# Design review: a nanobody against a YgjP-like metallopeptidase domain-containing protein

The target is a YgjP-like metallopeptidase domain-containing protein.

Target sequence: MSSLIYLQGYPESLLSQVRTLIEQQRLAEVIHQRYPSAHGITSDKALYDYALDIKNQALRNAPPLNKVIYDSKIKVMKHALGLHTAISRVQGGKLKAKAEIRVATIFRQAPEAFLRMIVVHELAHIKEKDHNKAFYQLCCHMEPQYHQLEFDTRLWLTAQALEGHAG

Starting nanobody, numbered sequentially along the chain: DVQLQESGGGSVQAGGSLTLSCTASGLQRGFSFMGWYRQAPGKERELIATINFLGTTSYKDSVQGRFIITRDNTGDNTKSTVTLQMNRLKPEDTAVYYCNTYNLSTRKETWGQGTRVTVSS

Structure prediction before any mutation:
Amino acid sequence: MSSLIYLQGYPESLLSQVRTLIEQQRLAEVIHQRYPSAHGITSDKALYDYALDIKNQALRNAPPLNKVIYDSKIKVMKHALGLHTAISRVQGGKLKAKAEIRVATIFRQAPEAFLRMIVVHELAHIKEKDHNKAFYQLCCHMEPQYHQLEFDTRLWLTAQALEGHAG
Amino acid sequence: DVQLQESGGGSVQAGGSLTLSCTASGLQRGFSFMGWYRQAPGKERELIATINFLGTTSYKDSVQGRFIITRDNTGDNTKSTVTLQMNRLKPEDTAVYYCNTYNLSTRKETWGQGTRVTVSS
Repeated sequence: MSSLIYLQGYPESLLSQVRTLIEQQRLAEVIHQRYPSAHGITSDKALYDYALDIKNQALRNAPPLNKVIYDSKIKVMKHALGLHTAISRVQGGKLKAKAEIRVATIFRQAPEAFLRMIVVHELAHIKEKDHNKAFYQLCCHMEPQYHQLEFDTRLWLTAQALEGHAG
Repeated sequence: DVQLQESGGGSVQAGGSLTLSCTASGLQRGFSFMGWYRQAPGKERELIATINFLGTTSYKDSVQGRFIITRDNTGDNTKSTVTLQMNRLKPEDTAVYYCNTYNLSTRKETWGQGTRVTVSS
């Protein structure tokens, strides 16, 4: 029951099928078969360039992207797969909003598709704070497969947790 | 978006076999789960068999060993056919059978229109 904490909100019909994969000890295997491609985006500089490229193609009018880093202090939470920080302040006038993205270090070892998903997710937060319709429209604009990738990433996180990877 | 169409229902004598088919369109290549439900007259709809993208299956105890679900993903993976081979049918298997998948984009289940199976004693 609580072993599916990354999949809360999905219907029981779907969760029962995931439990079958877990019982047969095949979850990690099927994820690897579908997503065999790793990535070389392991430094903060590479991650920044990766995110900036997506932003420039799809979110040109959004506030500037000042920082994108892997952050070991970011825990993969059940409802948030990363941390986006927008800092705005007023000082005798108005300051332009700054966008900072922090990605959990577990994504260094993720299939590239899952890194893409989390970066798209965090980029959408530059414009939409809440997980509302507009937020998901932005995600799908940047990555048409967004919803499938999110679900598959949650399966991957589940597999990592079962092998003692996530705490 | 995702659309499901069932076929293959009909009438058969107890002990006989039927093959149901569900054609899904609008799927994406990733982890998707498809299943068969049934609803007997006056009963609640029940899940009887499931299959994921890679062919891993699960069955309700009442059909285990008699029903076989399979899945064939064809072309560029925008279409899939899910088949339910029903063997050694019993009158208790009489129901409308529904194909099902969860639509990740709408966060809602997608259902076919159903196909009726009648098993005579």

Every structure and outcome described here comes from computational prediction rather than measurement.

## 1. L54Y and S105E

The starting nanobody is the first template, the best design so far. Its L54, in CDR2, rests against target V30, and its S105, in CDR3, grazes target H147. L54Y and S105E, applied together, yield a predicted binder equivalent to the template, which stays unchanged.

The pose shifts, with Y54 hydrogen bonding to target R34 and E105 meeting H147. Binder F31 loses several contacts, which may offset these gains.

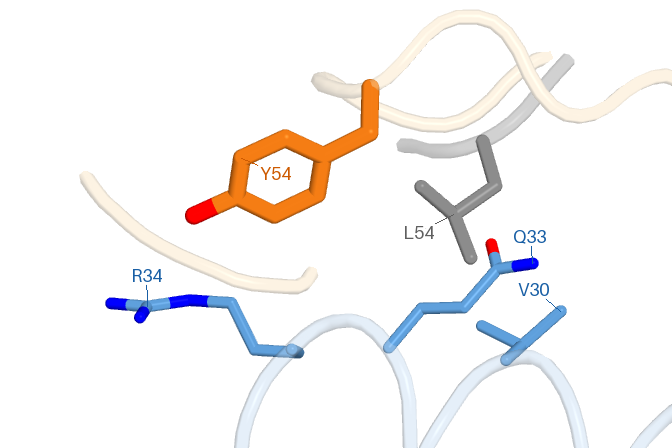
L54Y is shown with the old side chain gray, the new one orange, and target V30, Q33 and R34 blue. Throughout, dashed lines are the polar contacts of just the one model drawn; a bond that most other predictions lack is treated as absent in the text.

## 2. F33L and T56S

Binder F33, in CDR1, sits among target L14, Q17, V18, L21 and F151, while T56, in CDR2, hydrogen bonds to target R26. As for F33L with T56S, the binder ends up binding far worse in the prediction, and the pair is dropped.

No reliable pose emerges. Leucine may fit this largely hydrophobic patch poorly, although T56S could contribute.

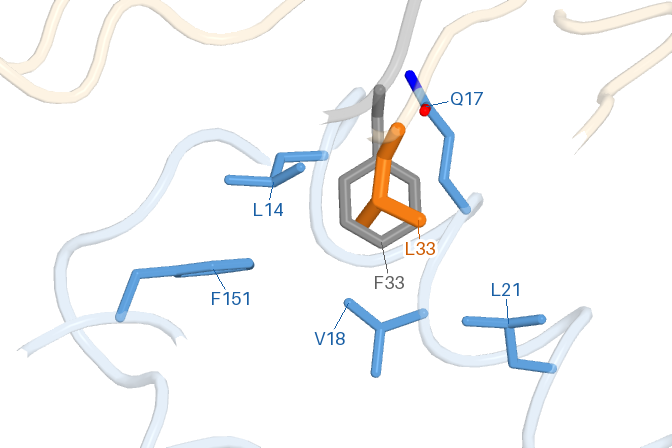
F33L is shown with target L14, Q17, V18, L21 and F151.

## 3. S58D and S105K

Binder S58, in CDR2, and S105 lie just within reach of target T20 and H147, respectively. With S58D and S105K, the binder is expected to rank alongside the template, so neither is kept.

D58 remains marginal, K105 lies against target H147, and binder F31 loses its backbone hydrogen bond to target D152. Designs with either charge at 105 fare alike, suggesting that charge matters little there.

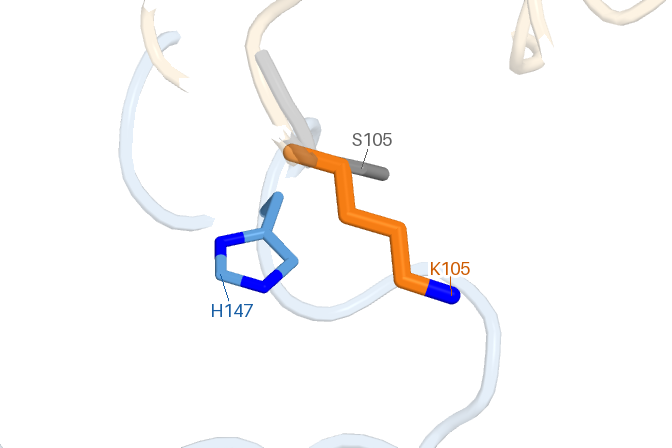
S105K is shown with target H147.

## 4. S32K and F53M

Binder S32, in CDR1, brushes target Q148, and F53, in CDR2, brushes target R34. Applying S32K and F53M yields a looser predicted binder, and the template stands.

The variant cannot be placed with confidence, so contacts do not explain the loss. Either original residue might help shape its loop.

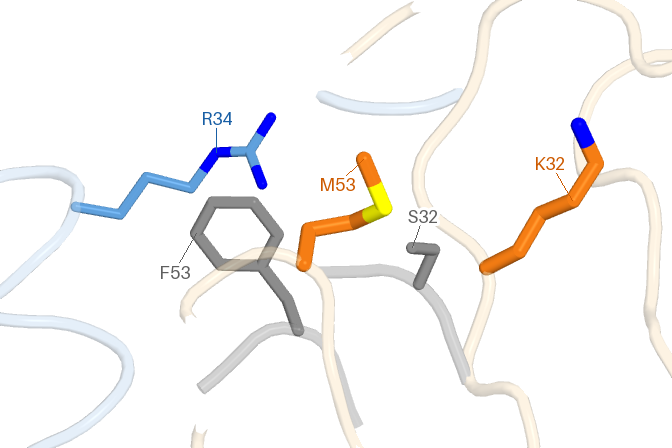
F53M and S32K are shown with target R34.

## 5. F33P and T56S

Binder F33 covers the target patch around L14, L21 and F151, and T56 bonds to target R26. As for F33P with T56S, predicted binding ends up worse, and both are set aside.

P33 reaches only target L14, S56 hardly meets R26, and binder F31 loses contacts too. Uncovering the patch is a plausible cost, but it does not explain why proline fares less badly than leucine with the same partner replacement.

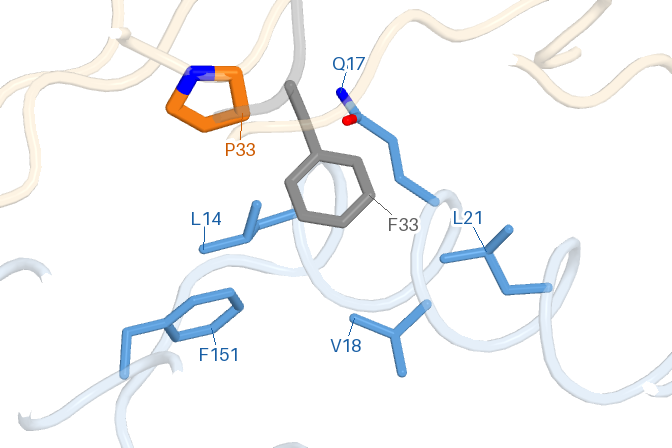
F33P is shown with target L14, Q17, V18, L21 and F151.

## 6. Y102F and L104M

In CDR3, Y102 touches target Y10, P11 and L14, and L104 touches target Y10, H147, Q148 and F151. With Y102F and L104M, the modelled binder ranks level with the template, which is retained.

F102 keeps the same neighbors, and M104 loses only target Y10. The hydroxyl at 102 appears dispensable, and 104 seems to accept another hydrophobic side chain of similar size.

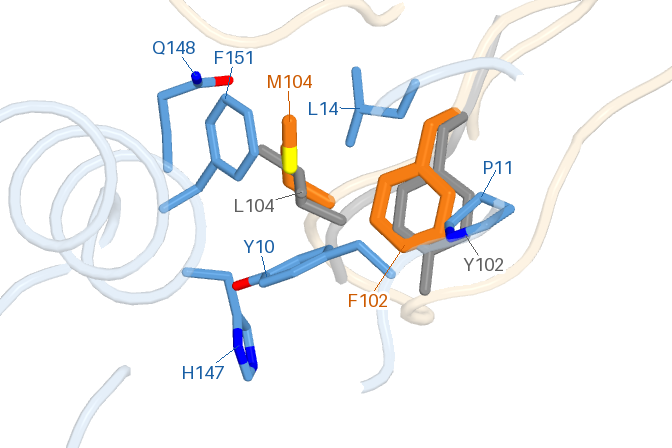
L104M and Y102F are shown with target Y10, P11, L14, H147, Q148 and F151.

## 7. F53R and L54T

Binder F53 skims target R34, and L54 leans on target V30. F53R and L54T, applied to the template, yield a binder predicted to hold more loosely, and neither goes forward.

T54 hydrogen bonds to target Q33, but R53 brings a positive charge close to target R34, and binder F31 loses contacts. Repulsion, the loss of hydrophobic packing at 54, or both may be responsible.

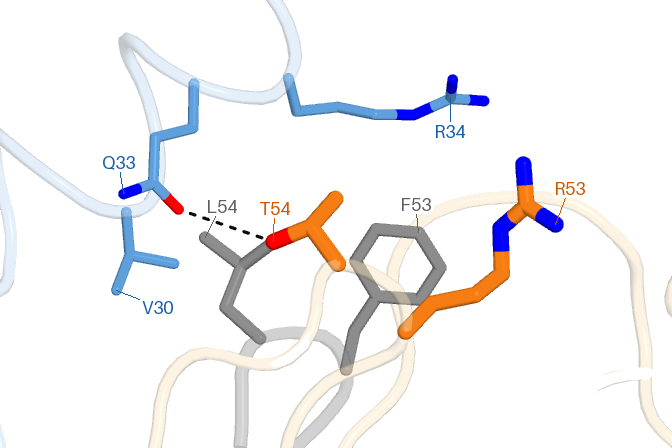
L54T and F53R are shown with target V30, Q33 and R34.

## 8. F31L and S105A

Binder F31, in CDR1, nestles among target V30, I31, R34, Y35, F151, D152 and L155, with backbone hydrogen bonds to Q148 and D152. Binder S105 grazes target H147. As for F31L with S105A, the binder is predicted to bind about as well as before, leaving the template in place.

L31 gives up target V30, F151 and the Q148 bond, while A105 settles against H147. Leucine seems to preserve enough packing to stand in for the ring.

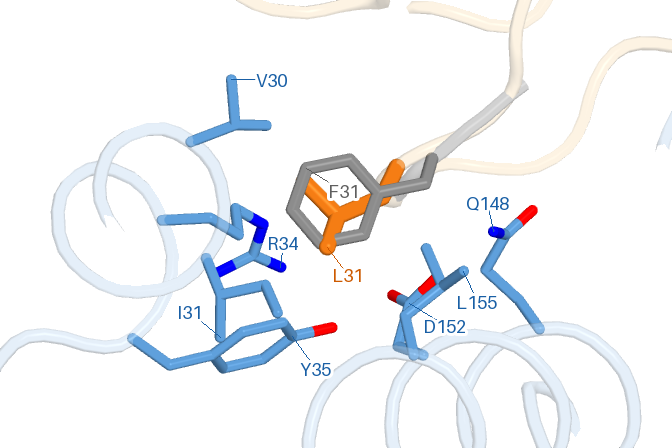
F31L is shown with target V30, I31, R34, Y35, Q148, D152 and L155.

## 9. F31L and L54I

Binder F31 and L54 both touch target V30, with F31 also reaching the surface around Y35 and D152. With F31L and L54I, the binder is predicted to rank above the template and becomes the new one.

L31 retains target V30 and the D152 bond, and I54 spans V30 and Q33, although binder Y102 loses target Y10. Isoleucine's branching may suit this helix face. Trial 8 hints that F31L is not sufficient, but neither replacement is tested alone.

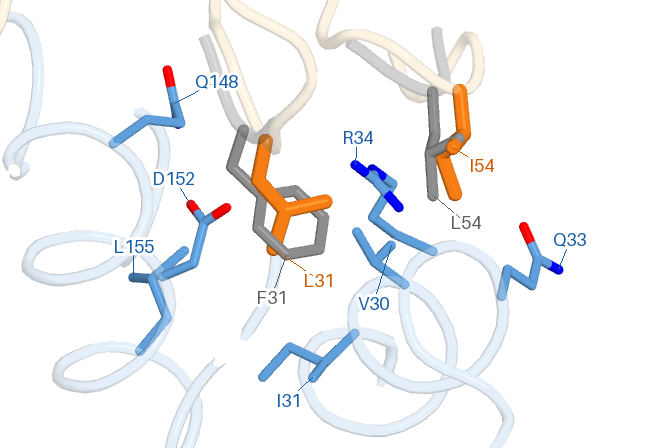
F31L and L54I are shown with target V30, I31, Q33, R34, Q148, D152 and L155.

## 10. F33R and T50A

In the new template, F33 contacts target L14, Q17, L21 and F151, and T50, in CDR2, also meets Q17. Applying F33R and T50A yields a far looser predicted binder, which is discarded.

Its placement is uncertain. Burying arginine's charge among hydrophobic residues is probably costly, and alanine may remove support for target Q17.

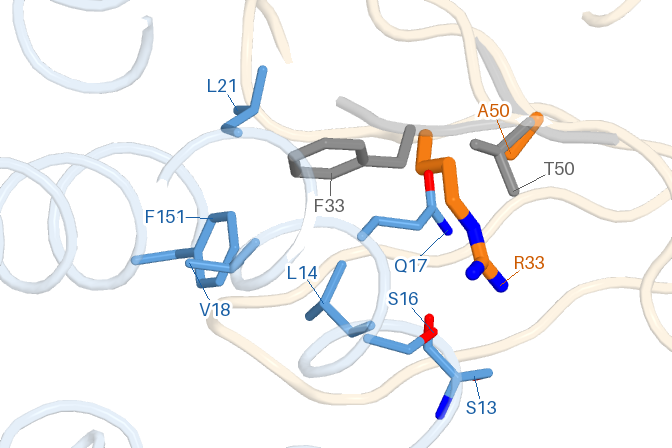
F33R and T50A are laid onto the template's pose, with target S13, L14, S16, Q17, V18, L21 and F151.

## 11. F33T and I54V

Binder F33 occupies the same patch, and I54 lies across target V30 and Q33. As for F33T with I54V, computed binding ends up far worse, so the template holds.

There is no dependable pose to inspect. Both side chains shrink, and threonine is probably too small and polar to substitute for phenylalanine.

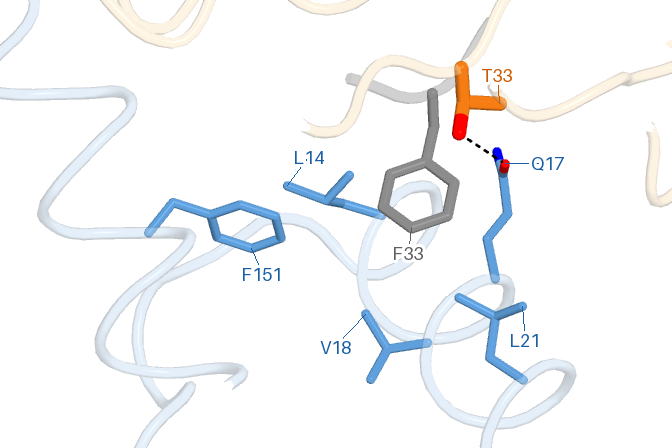
F33T is shown with target L14, Q17, V18, L21 and F151.

## 12. F33N and S105H

Binder F33 bridges target L14, L21 and F151, whereas S105 scarcely reaches target H147. With F33N and S105H, the binder is expected to rank far below the template and is not adopted.

The prediction settles on no trustworthy arrangement. Suspicion falls on asparagine, whose amide is a poor match for a nonpolar surface, though this trial cannot separate the replacements.

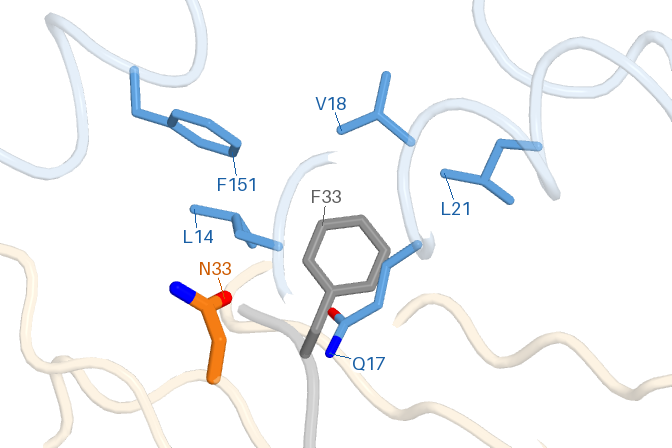
F33N is shown with target L14, Q17, V18, L21 and F151.

## 13. N52H and S105H

Binder N52, in CDR2, lightly touches target L21 and V30, as S105 does target H147. N52H and S105H, applied together, yield a tighter predicted binder, which becomes the template.

H52 presses against target V30, while H105 only skims P144 and H147. The pose shifts, adding hydrogen bonds from binder R29 and Y37 to the target backbone at P144 and S13, respectively, and from the binder's G35 backbone to target Q17. Binder Q28 loses target Q145, and L31 loses target I31 and R34. The gain may come from this reseating, with neither histidine isolated as its cause.

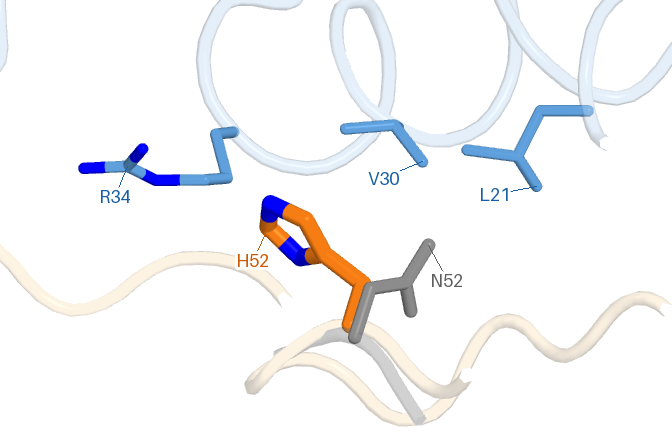
N52H is shown with target L21, V30 and R34.

## 14. F33H and H52R

Binder F33 still touches target L14, Q17, L21 and F151, and H52 meets target V30. As for F33H with H52R, the modelled binder ends up binding far worse, and both are dropped.

No pose is reliable. Histidine's smaller, polar ring may serve poorly at 33, although arginine at 52 could also disrupt the fit.

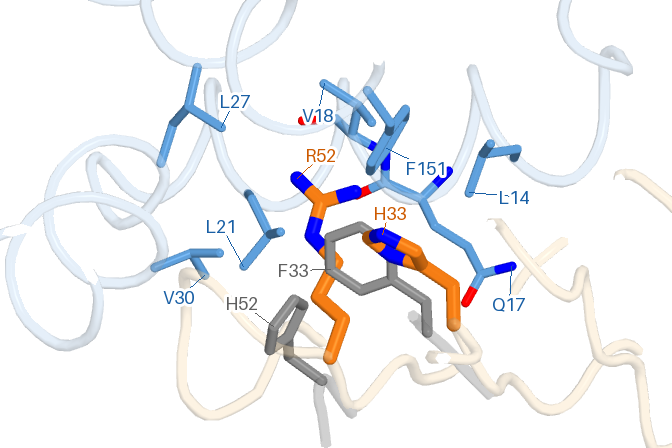
F33H and H52R are laid onto the template's pose, with target L14, Q17, V18, L21, L27, V30 and F151.

## 15. R29E and G30K

In CDR1, R29 bonds to the backbone of target P144 and rests on Q145, while G30 grazes target Q148. With R29E and G30K, the binder is predicted to rank alongside the template, which is kept.

Both new residues make only glancing contact. Binder L31 loses its backbone bond to target Q148, and R107 loses target H147. In apparent compensation, binder S32 bonds to target Q148 and touches F151, and binder N100 bonds to target S13.

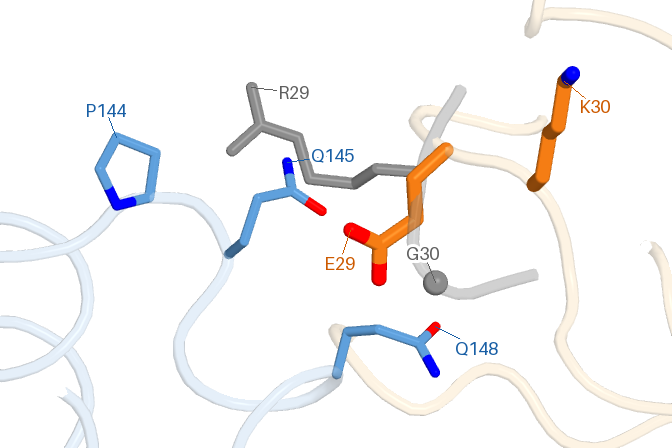
R29E and G30K are shown with target P144, Q145 and Q148.

## The resulting design

The best design comes from trial 13 and carries F31L, N52H, L54I and S105H. It is predicted to bind far better than the starting nanobody, through a confidently modelled interface.

Final sequence: DVQLQESGGGSVQAGGSLTLSCTASGLQRGLSFMGWYRQAPGKERELIATIHFIGTTSYKDSVQGRFIITRDNTGDNTKSTVTLQMNRLKPEDTAVYYCNTYNLHTRKETWGQGTRVTVSS

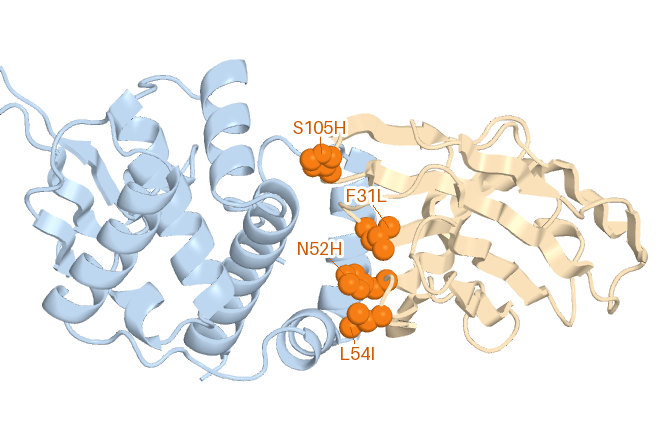
The final complex shows the target in pale blue, the binder in pale orange, and side chains that differ from the start as orange spheres.

## What this target wants

The predictions most consistently favor phenylalanine at binder position 33, against target L14, Q17, L21 and F151. Every design replacing it fares worse, although each carries a second replacement.

Around it, they favor hydrophobic side chains: leucine or phenylalanine at 31, isoleucine at 54 against target V30 and Q33, an aromatic ring at 102, and leucine or methionine at 104. Histidines at 52 and 105 are favored as a pair. Hydrogen bonds complete the modelled interface, linking binder Y37 and E109 to target S13, binder G35 and T50 to target Q17, and binder residues 56 to 59 to target T20, Q24, R26 and E29.

Binder positions 29, 30 and 105 appear tolerant of charge. The predictions argue against smaller, polar or charged residues at 33, against S32K with F53M, and against a positive charge at 53, near target R34, combined with a small polar residue at 54.